Target, a DUF4430 domain-containing protein from a Leptospiraceae bacterium: MKAKWIIAILIVASLHCSPGEQSQSASGENSIEITLEGPSNAPEANKAIKVEFEEGTVLDLLLKTSSQGLLKFKYSGVGEKAFVESLQGVGPAGDGESGKYWIYSINGKLSNLGVGSQTIRGGDRLKWCYLSFAERNNCADK

Starting design, an 88-residue helical minibinder: MEEELSGISKAVLERLLEKAEKFRNMPESEDANELFKEVRKEIEKLSSEEIEAILEHIEDYESYYLQMMLRAMLRKREKEEEEEEEAQ

Folding the sequences together gives this model.
């Protein structure tokens, strides 16, 4: 009795249908959807991406997206004092009442924290909006 | 009464932080927009050095909109300086 014939049976493709491949389709809990709603004349600042991310600050998330070449951003300061200067080459414009700024919401709620202080985790929705202060609630859900 | 903190009056800093906290939490309204304009005008009176001192002393947890306004003013002044140098 020879084992050669048993080995041929083990090559059956049924082993390639592992649960691990099916589990990867549930990446929504380990990913964050990032939406940018920038000025109409900057199409690269008007898009949505999805990135794998477990937990950290919004700054950690932005650094990851930049390292993967998904978004460009510039910031100043360190840690809890970090402040986003621009996204996709778009920075603050104008001043006074009509000045435009990057503000953000998480799961439809405006954040008033800096990116180095705001925590975020997989499954969250991050939205960046280029708005005047008067328009800021347009970045939030009703 | 004024107290200095590394080149900025403590009273000025506290006043700005109080106003920024107030309008941050107000619903969208004419009153909130007027308070924003008031803070903006106060910032216009500060030197760039004073603005930088405020940015070094504030906690970003509770002052995001104030940081936005301060940094926007610095950027505007940097652009104006560049345009003046190019015109010379």
């Amino acid at each position: 009795m020879k084992a050669k014939w048993i080995i041929a049976i083990l090559i059956v493709a049924s082993l390639h249908c592992s649960p691990g491949e099916q589990s990867q389709s549930a990446s929504g809990e380990n990913s964050i959807e990032i939406t940018l709603e920038g000025p109409s004349n900057a199409p690269e600042a008007n898009k949505a991406i999805k990135v794998e991310f477990e937990e950290g600050t919004v700054l950690d998330l932005l650094l990851k997206t930049s390292s993967q070449g998904l978004l460009k951003f510039k910031y100043s300061g360190v840690g809890e004092k970090a402040f986003v200067e621009s996204l996709q080459g778009v920075g603050p414009a104008g001043d006074g009442e009509s000045g435009k700024y990057w503000i953000y919401s998480i799961n439809g709620k405006l954040s008033n924290l800096g990116v180095g202080s705001q925590t975020i985790r997989g499954g969250d929705r991050l939205k960046w909006c280029y708005l005047s202060f008067a328009e800021r609630n347009n970045c939030a859900d009703k | 009464m004024e107290e200095e903190l590394s080149g900025i009056s403590k009273a000025v800093l506290e006043r700005l932080l109080e106003k920024a906290e107030k309008f941050r939490n107000m619903p969208e309204s004419e009153d909130a927009n007027e308070l924003f304009k008031e803070v903006r005008k106060e910032i216009e009176k500060l030197s760039s050095e004073e603005i930088e001192a405020i940015l070094e002393h504030i906690e970003d947890y509770e002052s995001y909109y104030l940081q936005m306004m301060l940094r926007a003013m610095l950027r505007k002044r940097e652009k104006e300086e560049e345009e003046e140098e190019e015109a010379q």

The site on the target combined aromatic and aliphatic strand residues (Phe83 and Tyr101 to Tyr104), a loop running from Leu110 to Gly114, and a helix bearing Phe133 and Arg136. It also included the acidic residues Glu85, Asp95 and Glu97.

All structures and changes in binding were computed, not measured. Each variant was made from the reference, the best design up to that point, and compared with it. The first reference was the starting design, which had no reliable placement on the target, so its residues had no assignable contacts.

## Variant 1: Y64G

The mutation removed an aromatic side chain from binder helix 4. After Y64G, the predicted affinity for the target was lower. The variant could not be placed reliably either. Glycine offers little packing surface and tends to destabilize helices, and either effect may have contributed.

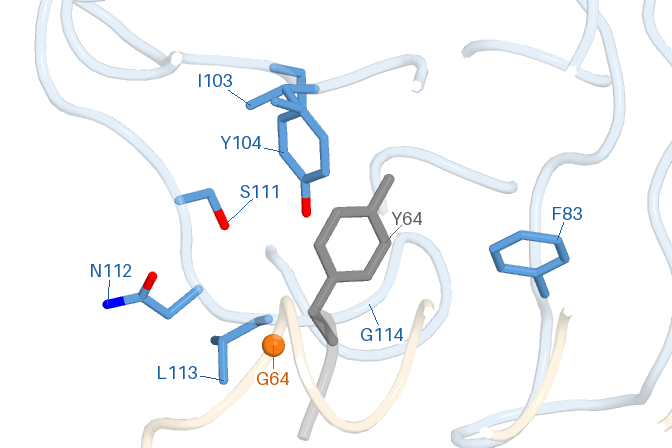
Y64G, with the old side chain in gray, the new residue in orange, and target residues including Phe83, Tyr104 and Asn112 in blue. Dashes in these pictures mark polar contacts in a single prediction; some don't hold up in repeat predictions, and the text doesn't count them.

## Variant 2: D60G/Y61P

Both mutations fell in the binder loop before helix 4. For this binder, D60G/Y61P was predicted to be binding-neutral, and it was not kept. Gly60 grazed target Glu80, while Pro61 rested on target Leu113 and formed a backbone-to-backbone hydrogen bond with Gly114. These contacts brought no clear advantage.

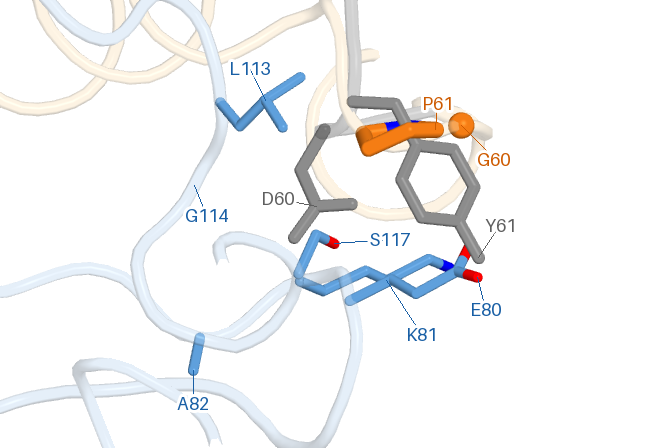
D60G/Y61P with target residues Glu80, Leu113 and Gly114.

## Variant 3: F36V/E56M/I58E

These mutations changed binder helix 2, helix 3 and the following loop, respectively. F36V/E56M/I58E rendered the binder less potent in predicted binding. No dependable binding mode emerged. Shrinking one hydrophobic residue and giving another a charge may have disturbed the binder's own packing.

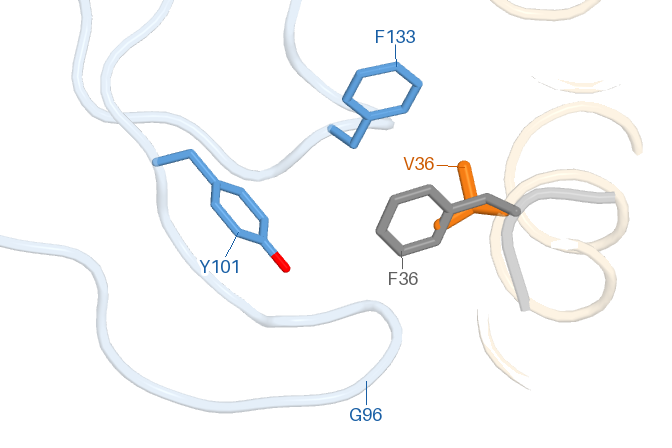
F36V with target residues Gly96, Tyr101 and Phe133.

## Variant 4: Y61S/R71E

The binder's loop tyrosine became serine, and a charge on helix 4 was reversed. Introducing Y61S/R71E left the computed affinity about the same. The binder's placement remained uncertain, and the starting design stayed the reference.

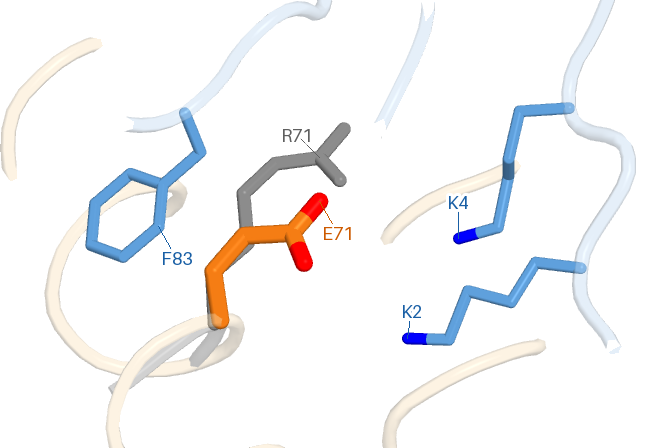
R71E, with the old binder laid onto the new pose, and target residues Lys2, Lys4 and Phe83.

## Variant 5: D60G/Y61P/R75F

The loop mutations of variant 2 were joined by a phenylalanine in binder helix 4. After D60G/Y61P/R75F, the predicted affinity was essentially unchanged, and the set was dropped. This time the modelled complex was too uncertain to assign contacts.

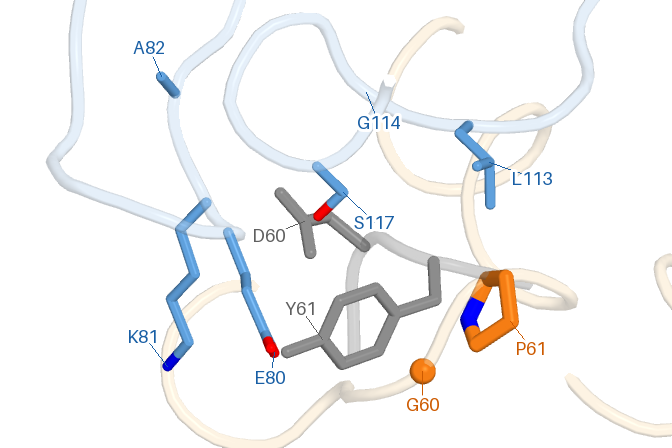
D60G/Y61P with target residues Glu80, Lys81, Leu113 and Gly114.

## Variant 6: F23E/D60Q/Y65E

Glutamates replaced aromatic residues in binder helices 1 and 4, and loop residue Asp60 lost its charge. For this binder, F23E/D60Q/Y65E hindered predicted binding. There were no trustworthy contacts to explain why, although exchanging two rings for charges plausibly cost hydrophobic packing.

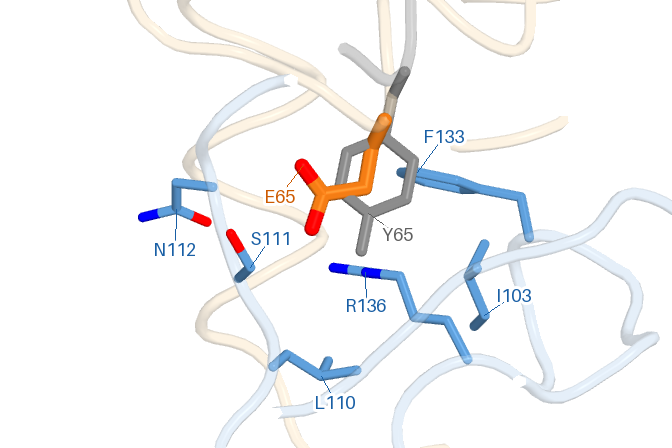
Y65E with target residues Ile103, Asn112 and Phe133.

## Variant 7: M68V

A flexible methionine in binder helix 4 became a shorter, branched valine. M68V rendered the binder less potent in modelled binding. Its placement was again unresolved, so valine's shorter reach and poorer fit to helices were only possible explanations.

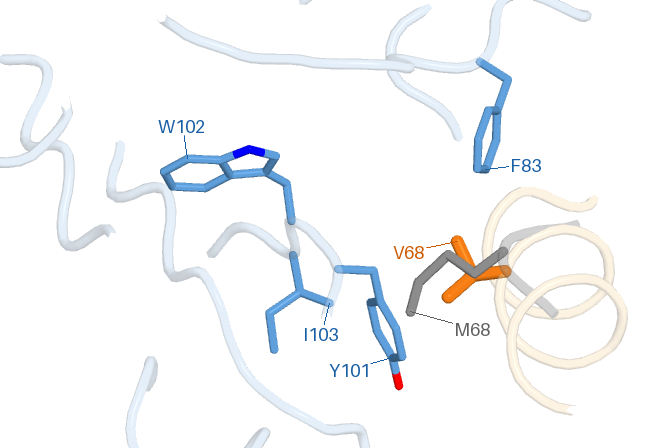
M68V with target residues Phe83, Tyr101 and Trp102.

## Variant 8: R24L/M68W

Binder Met68 became tryptophan, and Arg24 in helix 1 became leucine. Introducing R24L/M68W left the predicted affinity about level, so neither was retained. Leu24 lay against target Asn112. Trp68 contacted target Phe83, Pro92, Tyr101 and Trp102 and hydrogen-bonded to the backbone of Trp102. The patch apparently had room for a large ring, though the pair gave no net benefit.

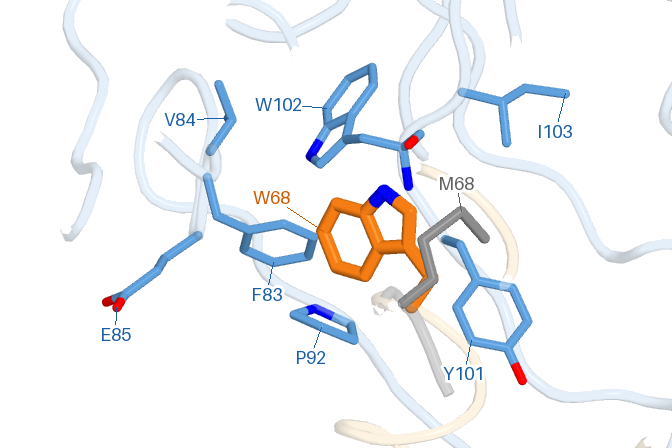
M68W with target residues Phe83, Pro92, Tyr101 and Trp102.

## Variant 9: F23M/E56N/A72N

The mutations lay in binder helices 1, 3 and 4, respectively. After F23M/E56N/A72N, the computed affinity was much the same. No reliable interface appeared, and the reference stood.

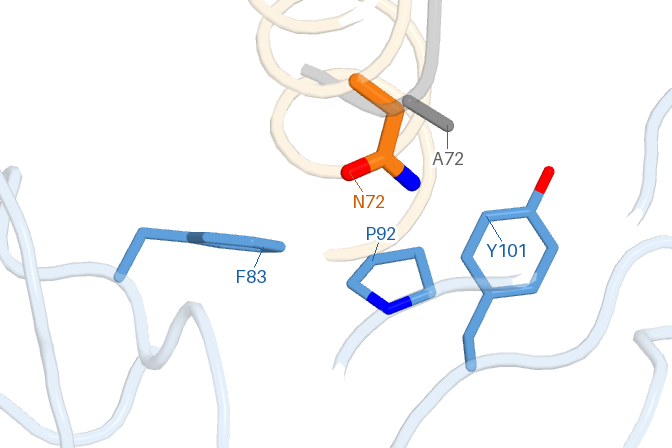
A72N with target residues Phe83, Pro92 and Tyr101.

## Variant 10: P27A

Alanine replaced the proline in the loop between binder helices 1 and 2. For this binder, P27A helped predicted binding, and the variant became the reference. The binder now had a defined placement, with the backbone of Ala27 hydrogen-bonded to target Arg136. Removing proline's ring may have let the loop adopt a shape better suited to the target.

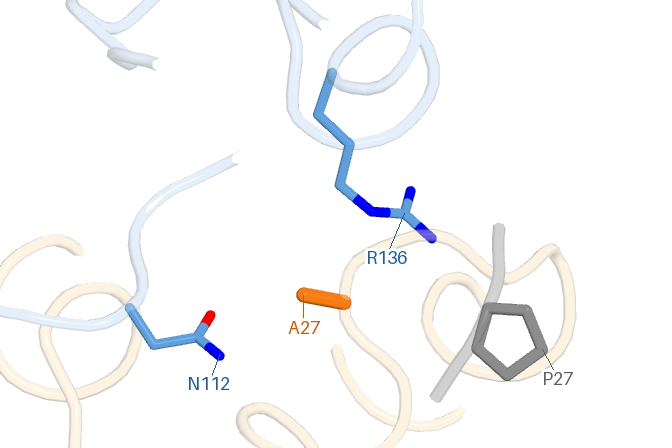
P27A, with the old binder laid onto the new pose, and target residues Asn112 and Arg136.

## Variant 11: A32E

Ala32, in binder helix 2, sat against target Phe133. A32E rendered the binder less potent in predicted binding. The placement became uncertain again, possibly because a larger, charged side chain fitted poorly beside the phenyl ring.

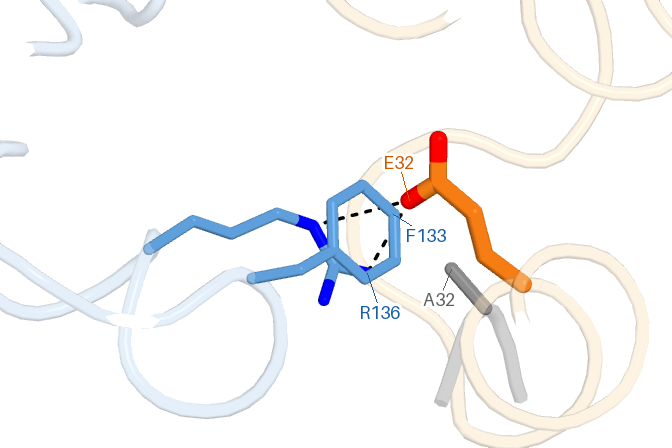
A32E with target residues Phe133 and Arg136.

## Variant 12: A32L/Y65R

Binder residues Ala32 and Tyr65 both touched target Phe133. Introducing A32L/Y65R greatly decreased the predicted affinity, and no dependable binding mode remained. Leucine may have crowded the ring, or arginine may have replaced useful aromatic packing with an awkward charge. The two effects could not be separated.

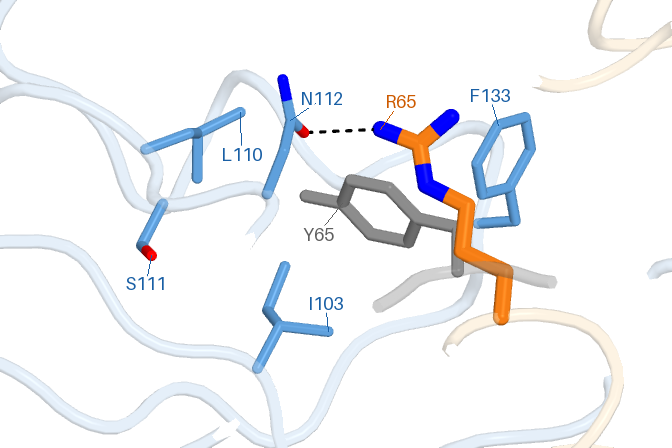
Y65R with target residues Ile103, Leu110 and Phe133.

## Variant 13: S29M/Y61P

Two binder loops were changed. The backbone of Ser29 had hydrogen-bonded to target Arg136, while Tyr61 had only brushed target Leu113 and Ser117. After S29M/Y61P, the predicted affinity was far higher, and both mutations were carried forward.

Met29 made no persistent contact, but Pro61 packed against target Leu113 and formed a backbone hydrogen bond with Gly114. The backbones of binder Glu62 and Ser63 also bonded to target Asn112. Binder Met26 replaced Glu28 against target Leu110, while binder Arg24 and Lys76 lost their links to target Asn112 and Asp95, respectively.

Proline may have stiffened the loop in a shape suited to backbone pairing. However, Y61P was never tested alone, and variants 2 and 5 contained it without benefit, so any contribution probably depended on the surrounding sequence.

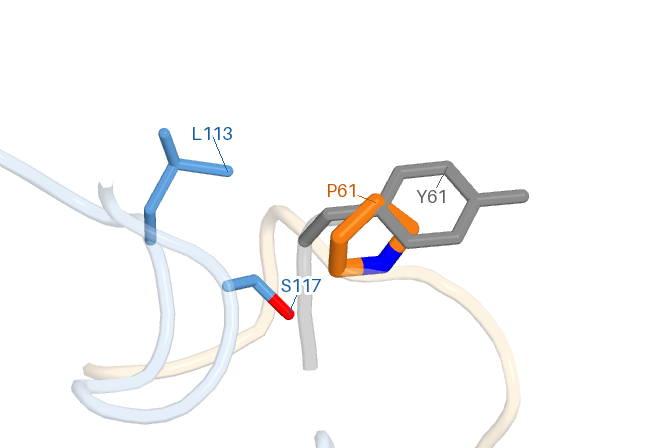
Y61P with target residues Leu113 and Ser117.

## Variant 14: R24H/R71Y

Binder Arg24 scarcely reached target Asn112. Binder Arg71 hydrogen-bonded to target Ser76, lay on Phe83 and formed a salt bridge with Glu85. For this binder, R24H/R71Y helped predicted binding, and the variant became the reference.

His24 packed against target Asn112 and hydrogen-bonded to it, while Tyr71 covered target Ser76, Phe83 and Glu85. Binder Arg75 took over the salt bridge to Glu85, so the design may have gained aromatic packing without giving up charge pairing. Binder Phe36 and Gln67 also gained contacts, whereas Met26 left target Leu110, and binder Tyr64 and Tyr65 lost backbone bonds to target Asn112. Neither mutation could be credited alone.

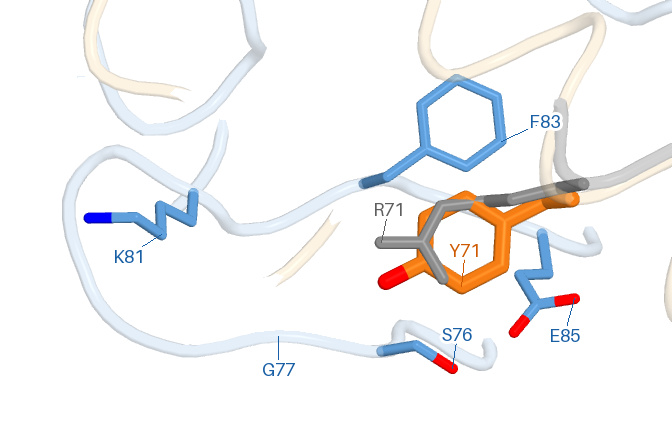
R71Y with target residues Ser76, Phe83 and Glu85.

## Variant 15: H57Q

His57, in binder helix 3, made only glancing contact with target Lys81. H57Q rendered the binder neither more nor less potent in predicted binding and was not kept. Gln57 had no lasting contact, consistent with a position at the margin of the interface.

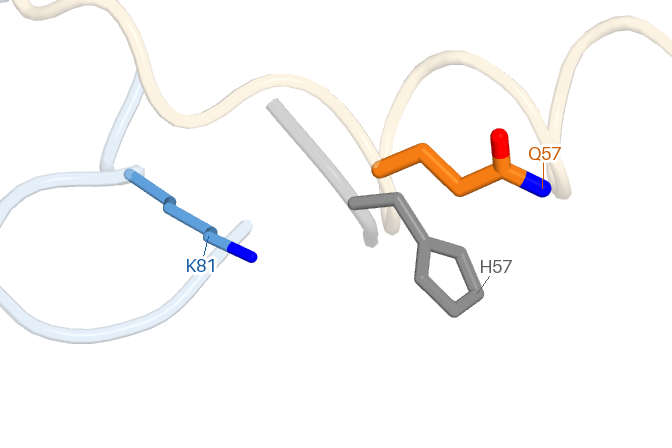
H57Q with target residue Lys81.

## Variant 16: M29D/K37N/Q67K

In the current reference, the backbone of binder Met29 bonded to target Arg136, and Lys37 in binder helix 2 packed against target Glu97 in a salt bridge. Gln67 in binder helix 4 touched target Phe83 and bonded to the backbone of Lys81. Introducing M29D/K37N/Q67K increased the predicted affinity, and all three mutations were retained.

Asp29 only grazed target Arg136, while Asn37 and Lys67 kept their predecessors' packing but not their polar bonds. Elsewhere, binder His24 gained a backbone bond to target Asn112, and binder Ala72 and Arg75 gained packing on target Pro92 and Glu85, respectively. Binder Phe23 and Ala32 left target Phe133, and binder Arg40 lost its salt bridge to target Asp95. The contacts at the mutated positions did not explain the gain, which may have reflected a resettling of the whole interface.

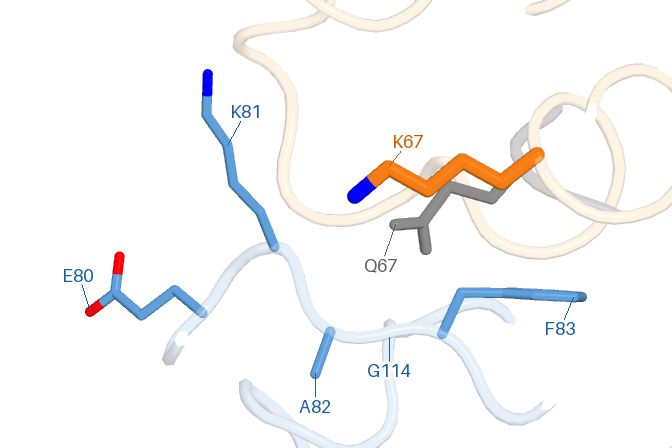
Q67K with target residues Glu80, Lys81 and Phe83.

## Variant 17: R75F

Binder Arg75 hydrogen-bonded to target Ser76 and lay along Glu85, forming a salt bridge. After R75F, the computed affinity was about the same, and arginine was kept. Phe75 lay against target Gly91 and Pro92, and binder Ala32 and Lys76 gained packing. However, binder His24 and Pro61 lost backbone bonds, and Tyr71 left target Glu85. The new packing may have roughly offset these losses.

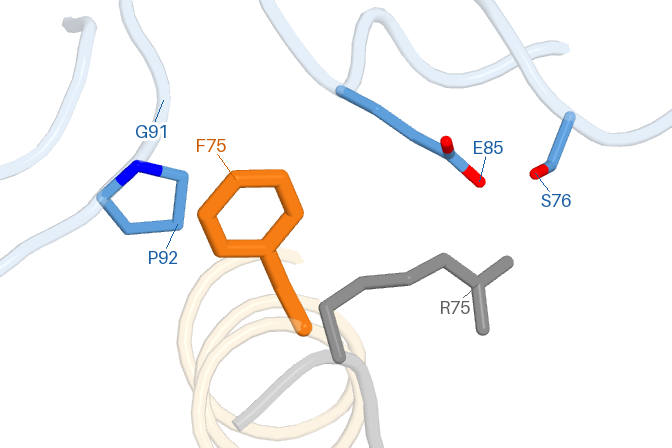
R75F with target residues Ser76, Glu85, Gly91 and Pro92.

## Variant 18: M73R/R75F

Binder Arg75, the partner of target Ser76 and Glu85, was replaced together with Met73, a helix 4 residue with no stable target contact. For this binder, M73R/R75F hindered predicted binding. Arg73 also made no stable contact, and Phe75 rested on target Glu85 without arginine's polar bonds. Because R75F alone was neutral, the loss pointed to M73R or the combination, perhaps through disturbed packing within the binder.

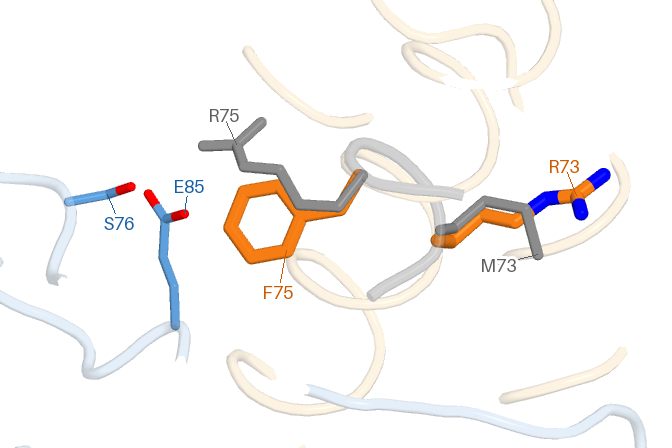
M73R/R75F with target residues Ser76 and Glu85.

## Variant 19: M68L/K79R

In binder helix 4, Met68 contacted target Phe83 and Tyr101, whereas Lys79 had no consistent partner. M68L/K79R rendered the binder far less potent in predicted binding.

Leu68 touched the same two rings, and Arg79 bonded to the backbone of target Pro92. Binder Ala32 and Glu59 gained contacts, but binder Ser63 and Arg75 lost hydrogen bonds to target Asn112 and Ser76, respectively. A branched residue at position 68 may have shifted the helix, which would agree with M68V, but a role for K79R could not be excluded.

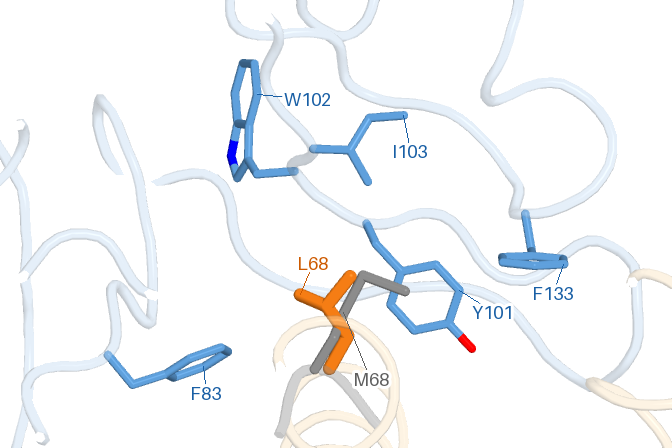
M68L with target residues Phe83, Tyr101 and Trp102.

## The best design and its interface

Variant 16 was the best overall, with far better predicted binding than the starting design. Relative to the start, it carried R24H/P27A/S29D/K37N/Y61P/Q67K/R71Y, and its interface was modelled with confidence.

Final design: MEEELSGISKAVLERLLEKAEKFHNMAEDEDANELFNEVRKEIEKLSSEEIEAILEHIEDPESYYLKMMLYAMLRKREKEEEEEEEAQ

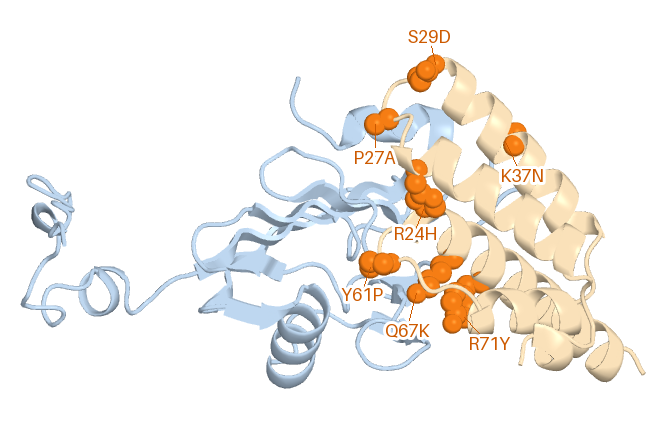
The final complex, with the target in pale blue, the binder in pale orange, and side chains that differ from the start as orange spheres.

The predictions favored a binder whose helix 4 presented aromatic and flexible nonpolar side chains. Tyr64 contacted target Phe83, Tyr104, Asn112 and Leu113 and bonded to the backbone of Trp102. Binder Tyr65 covered target Ile103 and Phe133, unbranched Met68 lay on target Phe83 and Tyr101, and binder Tyr71 spanned target Ser76, Phe83 and Glu85. Binder Phe36 and Ala72 added packing on target Tyr101.

Around this center, they favored alanine over proline at binder position 27 and a loop, Pro61 to Ser63, whose backbone paired with target Gly114 and Asn112. Binder His24 also engaged Asn112. The positive charges of binder Arg75 and Lys76 met target Glu85 and Asp95, although phenylalanine was tolerated at position 75.

The predictions argued against glycine at binder position 64, valine at 68 and glutamate at 32. With less certainty, because the mutations came in combinations, they also disfavored leucine at 32 or 68, a smaller residue at 36, and a charge at 65 or 73.